# Designing a minibinder against a DUF6950 protein

The target is a DUF6950 domain-containing protein from Hyphomicrobiales, possibly one domain of it: MLVTFLADLARRPFRWGECDCSLIIADWWRVNHGVDPAAHLRGTYADEPACEALLAREGGRRALVTRLATSVGALPTDTPSPGDFGVVSGGVVTEMPAIMTPDGKWAVKSRRGLIVFAPAEINASWRI

The starting binder has 82 residues: MDFEFIYEAESGTLFRVQQEEDDEGIYYDMYEYYEDGSLGNAIARFIPDEDGKLSFKVLNIPDDITLDDIKEVMEALEEVIN

Co-folded model of the target and the binder:
């Protein structure tokens, strides 16, 4: 399931408000638990400026992901395992939603593809 | 740092780009990424200049891969790293 989900994620076109850097966390939760914590966000923004405005109102990506995780009862963890999700920083990304890969790295959806890396910091993480 | 970039070209072929480093600096090697998670041979090497602009050299082009594929991947990677 995790491997198949990440492969499909690499192939899916990036689209603001449908399949973007933040919404993949909600897609992953829905696949595992049948509930979309971001249903109220889908289709409410369609470009980068609108997404940035939403993020500013939410207090940034980390705050948004935390609110979505809390709303569905996701359990925080200090020791994430493959398939867990969170917010990570390092290299070319800062506080980006991400999913831990089978190899213990973290996958982030970007406009041009899937970035997989070992982050310098795991800002927050939750069990799937 | 272990940086990887996974990209589907217009052809439908999935590629993996992996960041590497030697004594002369950072470079990025391009591989075909198969559904079983395995990699083909290194196809091309992307080398950034001081401004982050990439140039490439060919390492090995399999029969099913084109120069257009390599240029497409380079353009996408350039956007990601800059």
């Amino acid at each position: 399931m995790l491997v198949t989900f990440l492969a499909d994620l690499a192939r899916r076109p990036f689209r603001w408000g449908e399949c973007d850097c933040s919404l993949i966390i909600a897609d992953w939760w829905r696949v595992n638990h049948g509930v979309d914590p971001a249903a109220h966000l889908r289709g409410t923004y369609a470009d980068e400026p609108a997404c940035e405005a939403l993020l500013a109102r939410e207090g940034g990506r980390r705050a948004l992901v935390t609110r979505l995780a809390t709303s569905v009862g996701a359990l925080p963890t200090d020791t994430p395992s493959p398939g867990d999700f969170g917010v990570v920083s390092g290299g070319v990304v800062t506080e980006m939603p991400a999913i831990m890969t089978p190899d213990g790295k973290w996958a982030v959806k970007s406009r041009r593809g899937l970035i997989v890396f070992a982050p310098a910091e795991i800002n927050a993480s939750w069990r799937i | 740092m272990d940086f990887e970039f996974i990209y589907e070209a217009e052809s439908g072929t999935l590629f993996r780009v992996q960041q590497e480093e030697d004594d002369e600096g950072i470079y990025y090697d391009m591989y075909e990424y198969y559904e079983d998670g395995s990699l083909g041979n290194a196809i091309a090497r992307f080398i950034p200049d001081e401004d982050g602009k990439l140039s490439f050299k060919v390492l090995n082009i399999p029969d099913d891969i084109t120069l257009d594929d390599i240029k497409e991947v380079m353009e996408a990677l350039e956007e990601v790293i800059n």

The site centres on the target strand from G113 to F117, with nearby strand residues K105 and S110, loop residues V92, R111 and R112, and helical A10 and R11. The binder's first strand pairs with the target strand through backbone hydrogen bonds, while its helix lies against target R112 and I115.

All structures and binding outcomes here are computed, not measured. Each candidate carries swaps in the binder and is compared with the incumbent, the best design so far.

## The N-terminal loop and the paired strand

D2N/L14V is predicted to impair binding. Binder D2 makes a backbone hydrogen bond with target A118, and binder L14, in the second strand, grazes target A10 and R11. The swaps remove a charge and shorten a hydrophobic side chain. The candidate has no reliable docked position, and the old contacts do not explain why.

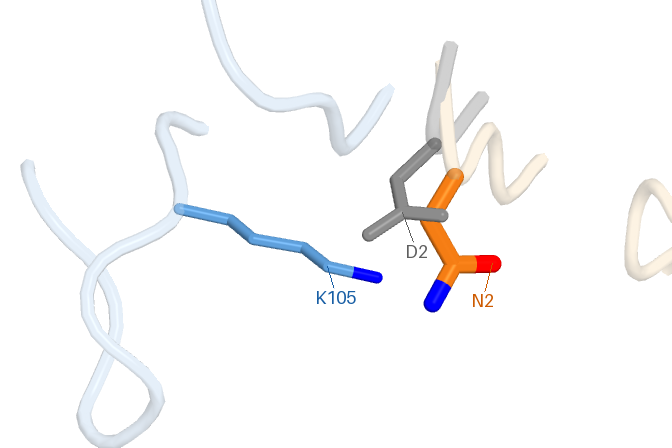
D2N near target K105, with the old side chain gray, the new one orange and target residues blue. Here and below, any dashes link polar atoms that lie close in one sampled model; the text goes by what most predictions agree on, which may be fewer bonds.

The predicted effect of L14M/A76I is negative. Methionine is more flexible than leucine, and isoleucine adds branched bulk where the helix's small A76 rests on target R112. Crowding is plausible, but the complex is too uncertain to show it.

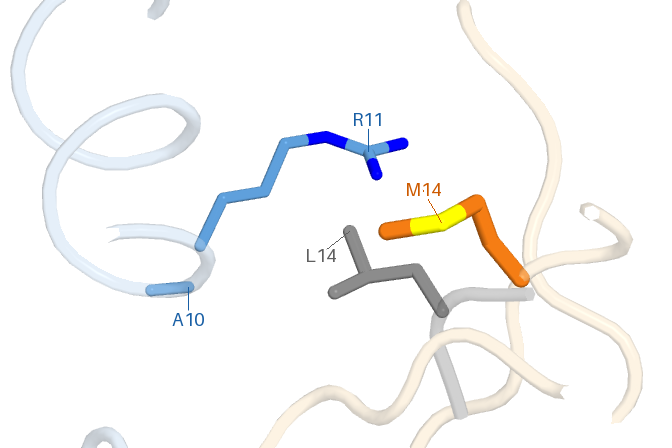
L14M, overlaid on the earlier design's pose, with target A10 and R11.

F5T/I6T is expected to hurt badly. In the paired strand, binder F5 lies against target R112 and G113, while I6 contacts target A10 and L114 and bonds to the L114 backbone. Threonine suits strands but is smaller and more polar, so lost hydrophobic cover may explain why no clear pose emerges.

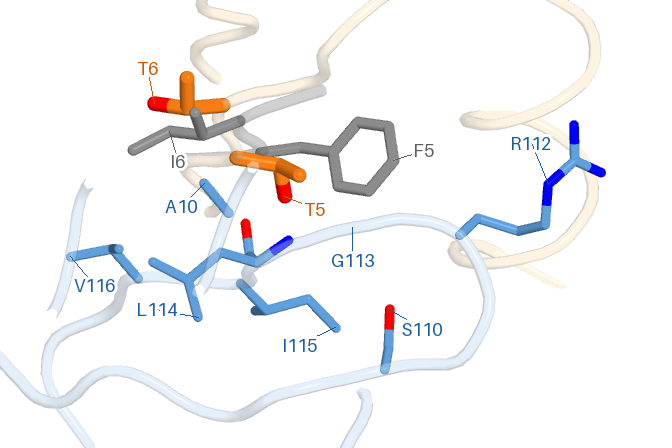
F5T/I6T, overlaid on the earlier design's pose, with target A10, R112, G113 and L114.

E4D/F5E has a strongly negative predicted effect. Binder E4 forms a salt bridge with target K105 and meets target V116 through both packing and backbone bonding. Aspartate keeps the charge with less reach, and glutamate at 5 replaces a ring with an acid. Both are weaker strand formers, which may contribute to the uncertain docking.

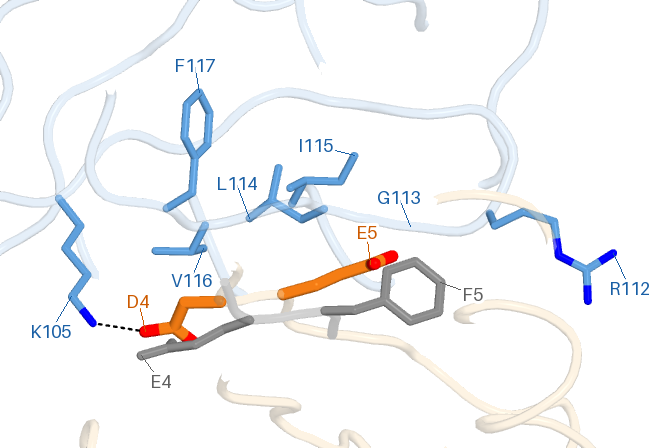
E4D/F5E with target K105, R112, G113 and V116.

## The strand and helix beside the arginines

I6Q/A76R is predicted to impair binding severely. Glutamine brings a polar amide to the nonpolar patch of target A10 and L114, and arginine puts a positive charge beside target R112. Either could be unfavorable, and no dependable pose is available to separate them.

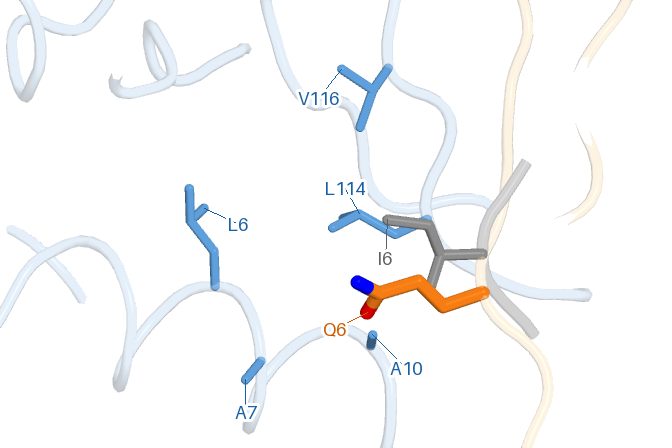
I6Q, overlaid on the earlier design's pose, with target A10, L114 and V116.

For E8Q/E79Y, the predicted loss is large. Binder E8 forms a salt bridge with target R11, as the helix's E79 does with target R112. Neither replacement is charged, and the binder's placement becomes uncertain. The two bridges need not matter equally.

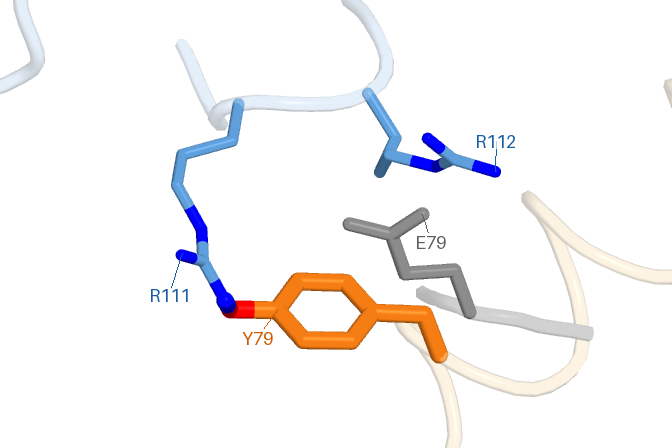
E79Y with target R111 and R112.

E8M/A76F is expected to hurt. Methionine could still lie along target R11 but cannot pair with its charge, while phenylalanine needs far more room beside target R112 than alanine does. The candidate finds no convincing position.

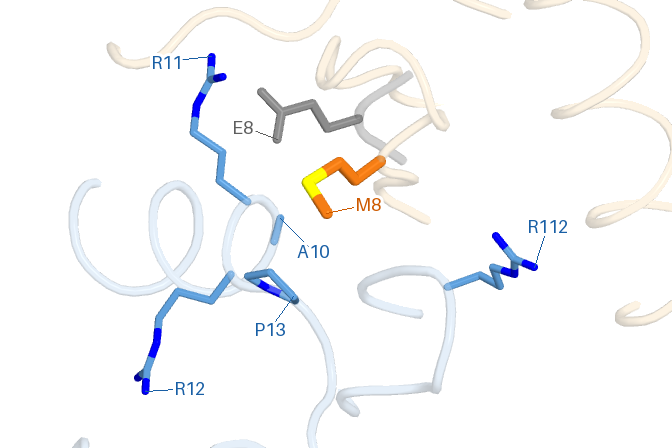
E8M with target A10, R11 and R112.

F3L/A76D is predicted to weaken binding sharply. Binder F3, in the N-terminal loop, covers target V92 and I115, and leucine offers less surface. Aspartate could attract target R112 but is a poor helix former. With docking unresolved, both explanations remain tentative.

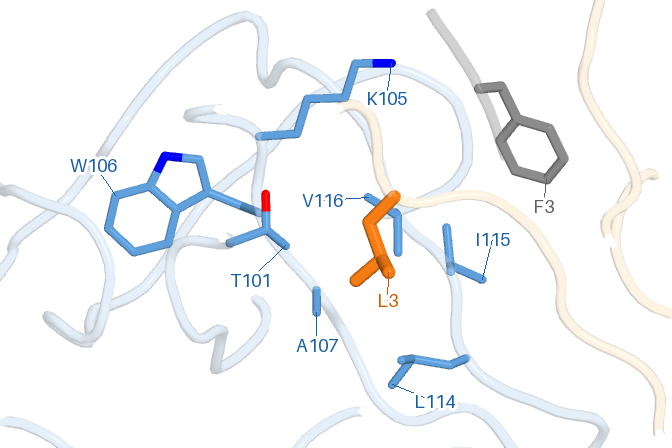
F3L, overlaid on the earlier design's pose, with target I115 and V116.

The predicted effect of G12Q/A76Q is strongly negative, with no reliable pose. Binder G12, in the second strand, hydrogen-bonds to target R11 through its backbone, and a side chain may restrict that geometry. Every replacement at binder 76 is larger than alanine and comes with a loss, suggesting limited room, although none is tested alone.

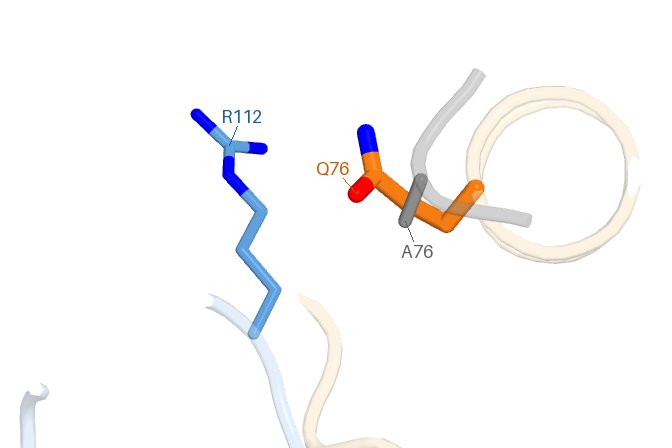
A76Q with target R112.

E4I/E79Y is expected to hurt considerably. Isoleucine suits a strand and tyrosine can stack on arginine, but the swaps remove the acids that pair with target K105 and R112. The poorly defined complex may reflect that loss of charge complementarity.

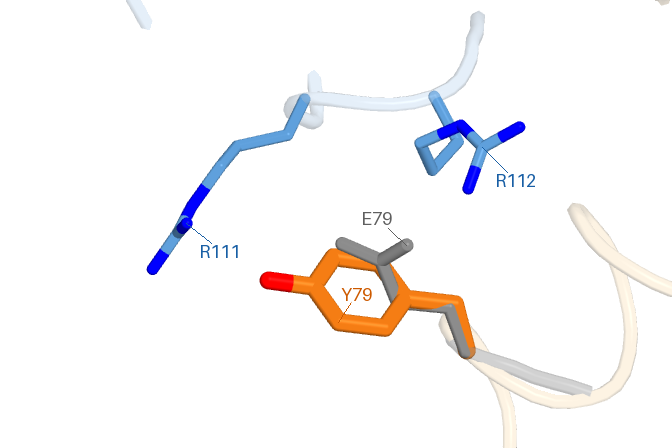
E79Y, overlaid on the earlier design's pose, with target R111 and R112.

V80D/I81S is predicted to impair binding greatly. In the helix, binder V80 sits against target R112 and I115, and I81 brushes target V92. Making both polar probably spoils a hydrophobic contact and may destabilize the helix. No firm pose remains.

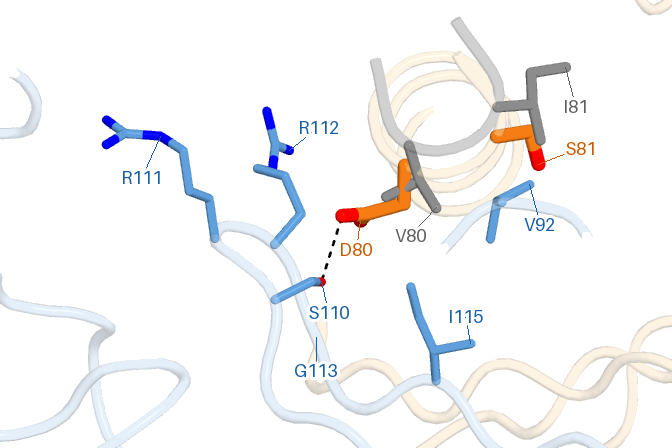
V80D/I81S with target V92, R112 and I115.

## The N-terminal segment and the arginine loop

D2Y/E79Q has a negative predicted effect and docks unreliably. Binder D2 meets target A118 through its backbone, so that contact says little about tyrosine. Glutamine at 79 keeps the length of glutamate without its charge, consistent with a role for the salt bridge to target R112.

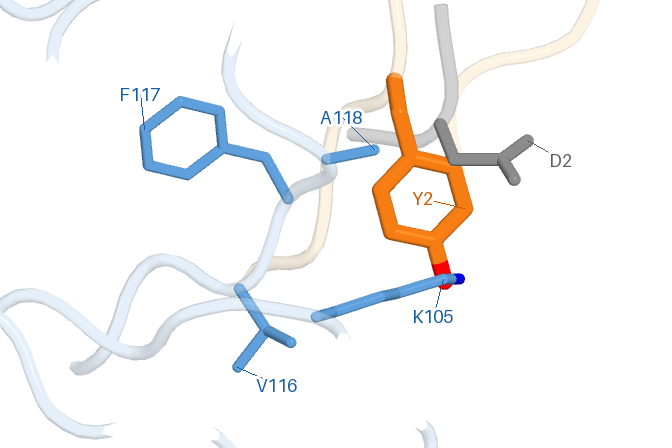
D2Y, overlaid on the earlier design's pose, with target K105, F117 and A118.

E4D/F5Y is expected to hurt, again without a clear pose. The acid facing target K105 shortens, and the ring over target R112 and G113 gains a hydroxyl. The loss is smaller than for E4D/F5E, suggesting that binder position 5 tolerates a neutral ring better than an acid.

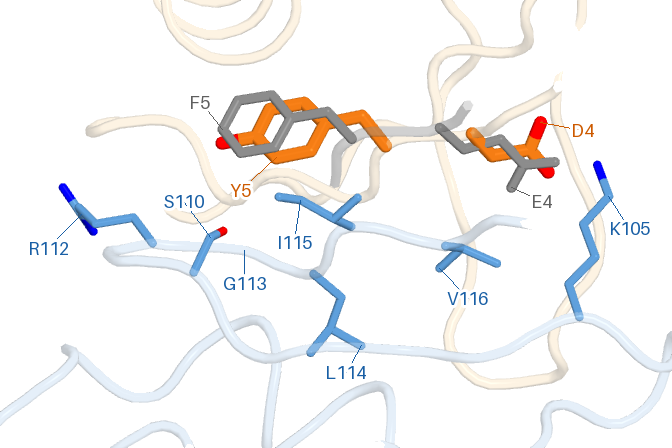
E4D/F5Y with target K105, R112 and G113.

M1N/D2G is predicted to improve binding and becomes the incumbent. Neither residue at binder position 1 holds a steady target contact. At position 2, the backbone bond with target A118 gives way to one with target K105. Glycine's flexibility may permit a shape that asparagine and tyrosine do not, though M1N could also contribute.

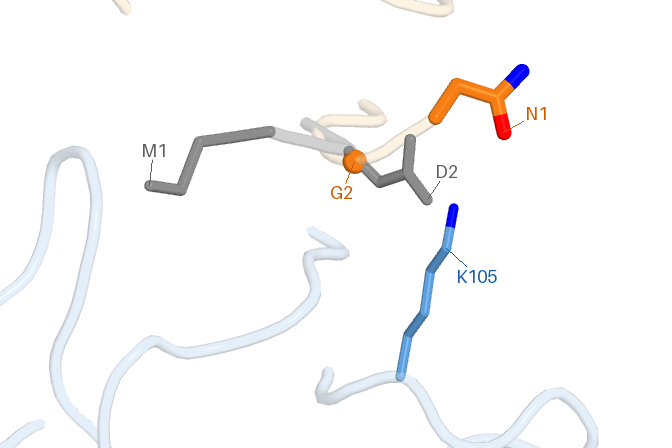
M1N/D2G with target K105.

## The paired strand and its neighbors

I6L/E8F is expected to help greatly, and both swaps are carried forward. Binder L6 keeps the packing on target A10 and L114 and the backbone bond with L114. Binder F8 gives up the salt bridge but still lies on target R11, where a flat ring may suit arginine better than glutamine or methionine would.

Elsewhere, binder L14 now packs against target A10, binder E79 gains a salt bridge with target R111, and binder G12 loses its bond to target R11. The interface appears to settle differently, and neither swap can take sole credit.

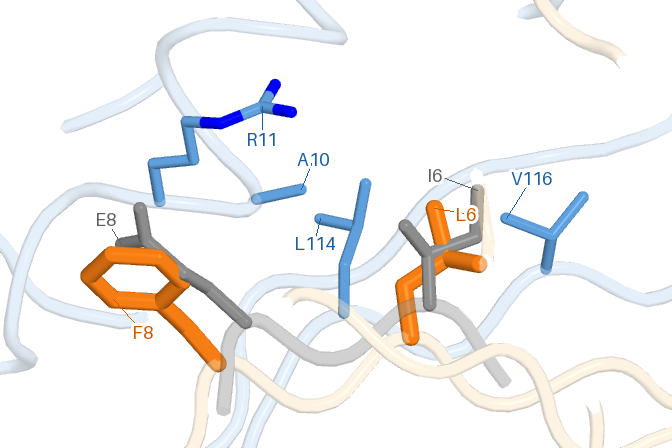
I6L/E8F with target A10, R11 and L114.

The predicted effect of F5L/L39Q is positive, making this candidate the incumbent. Binder L5 stays on target G113 but lacks the ring's contact with target R112, and binder G2 loses its bond to target K105. Binder loop position 39 has no steady target contact before or after. The contacts do not explain the gain.

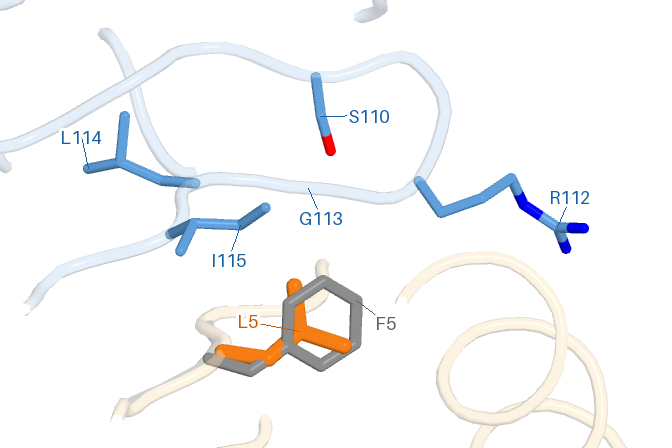
F5L with target R112 and G113.

L5F/T13I is predicted to impair binding. Phenylalanine restores the contact with target R112 while retaining target G113, and binder position 13, in the second strand, makes no lasting target contact as either residue. The added contact does not ensure a better design, and T13I may act indirectly.

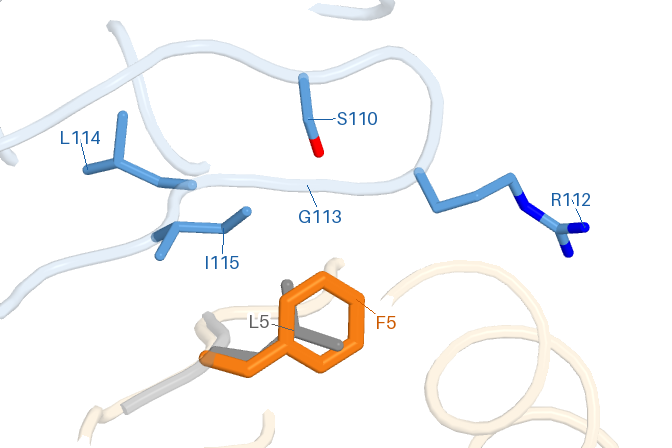
L5F with target R112, G113 and I115.

L5F/Q18K leaves predicted binding about unchanged, so the incumbent stays. Binder F5 again reaches target R112, while position 18, in the second strand, stays out of steady contact. Binder G2 regains its bond to target K105, but E79 loses its bridge to target R111. Since the two L5F candidates fare differently, the accompanying swaps appear to matter, and any advantage of leucine is uncertain.

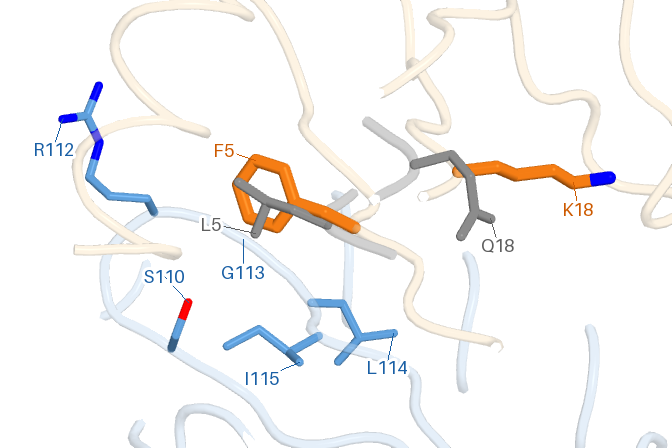
L5F/Q18K with target R112 and G113.

L14A/E79A is expected to hurt severely. Binder A14 no longer reaches target A10 and R11, and binder A79 still touches target R112 but loses the salt bridges to R111 and R112. Binder F8 picks up contact with target A10, evidently too little to compensate. Lost packing and lost charge pairing are both plausible causes.

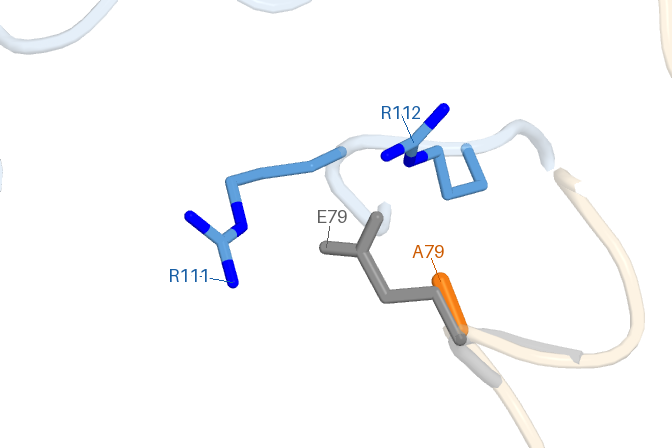
E79A with target R111 and R112.

## What the target wants from a binder

The best design carries M1N/D2G/F5L/I6L/E8F/L39Q, with a confidently modelled interface and much better predicted binding than the start: NGFELLYFAESGTLFRVQQEEDDEGIYYDMYEYYEDGSQGNAIARFIPDEDGKLSFKVLNIPDDITLDDIKEVMEALEEVIN

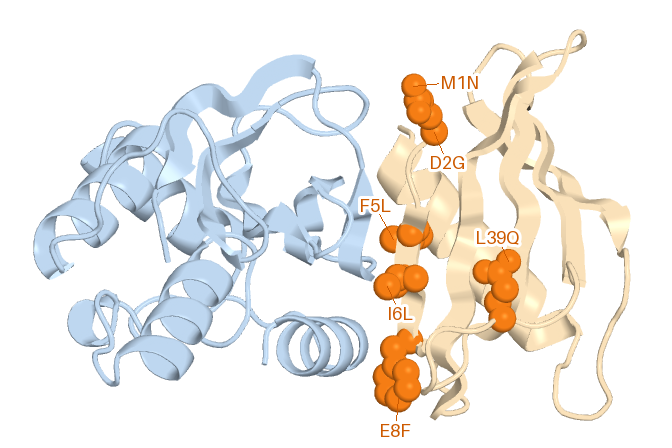
The final complex, with the target pale blue, the binder pale orange and side chains that differ from the start as orange spheres.

The predictions favor a binder strand whose positions 4 and 6 pair with the backbone of target V116 and L114, surrounded by hydrophobic side chains. Binder F3 covers target V92, I115 and F117, L5 meets target G113, and L6 fills the patch at target A10 and L114. Binder Y7 and F8 lay rings against target R112 and R11, with L14 also covering target A10 and R11. Glycine is favored at binder position 2.

Charge is favored selectively: binder E4 faces target K105, and E79 faces target R111 and R112, whereas the salt bridge to target R11 is dispensable. On the helix, the predictions favor a small residue at 76 and a hydrophobic one at 80.

They argue against small polar or acidic residues at binder 5, polar ones at 6 and 80, bulk at 76, trimming L14, shortening E4, and neutralizing E4 or E79. Because every candidate changes two positions, these single-position preferences remain inferences.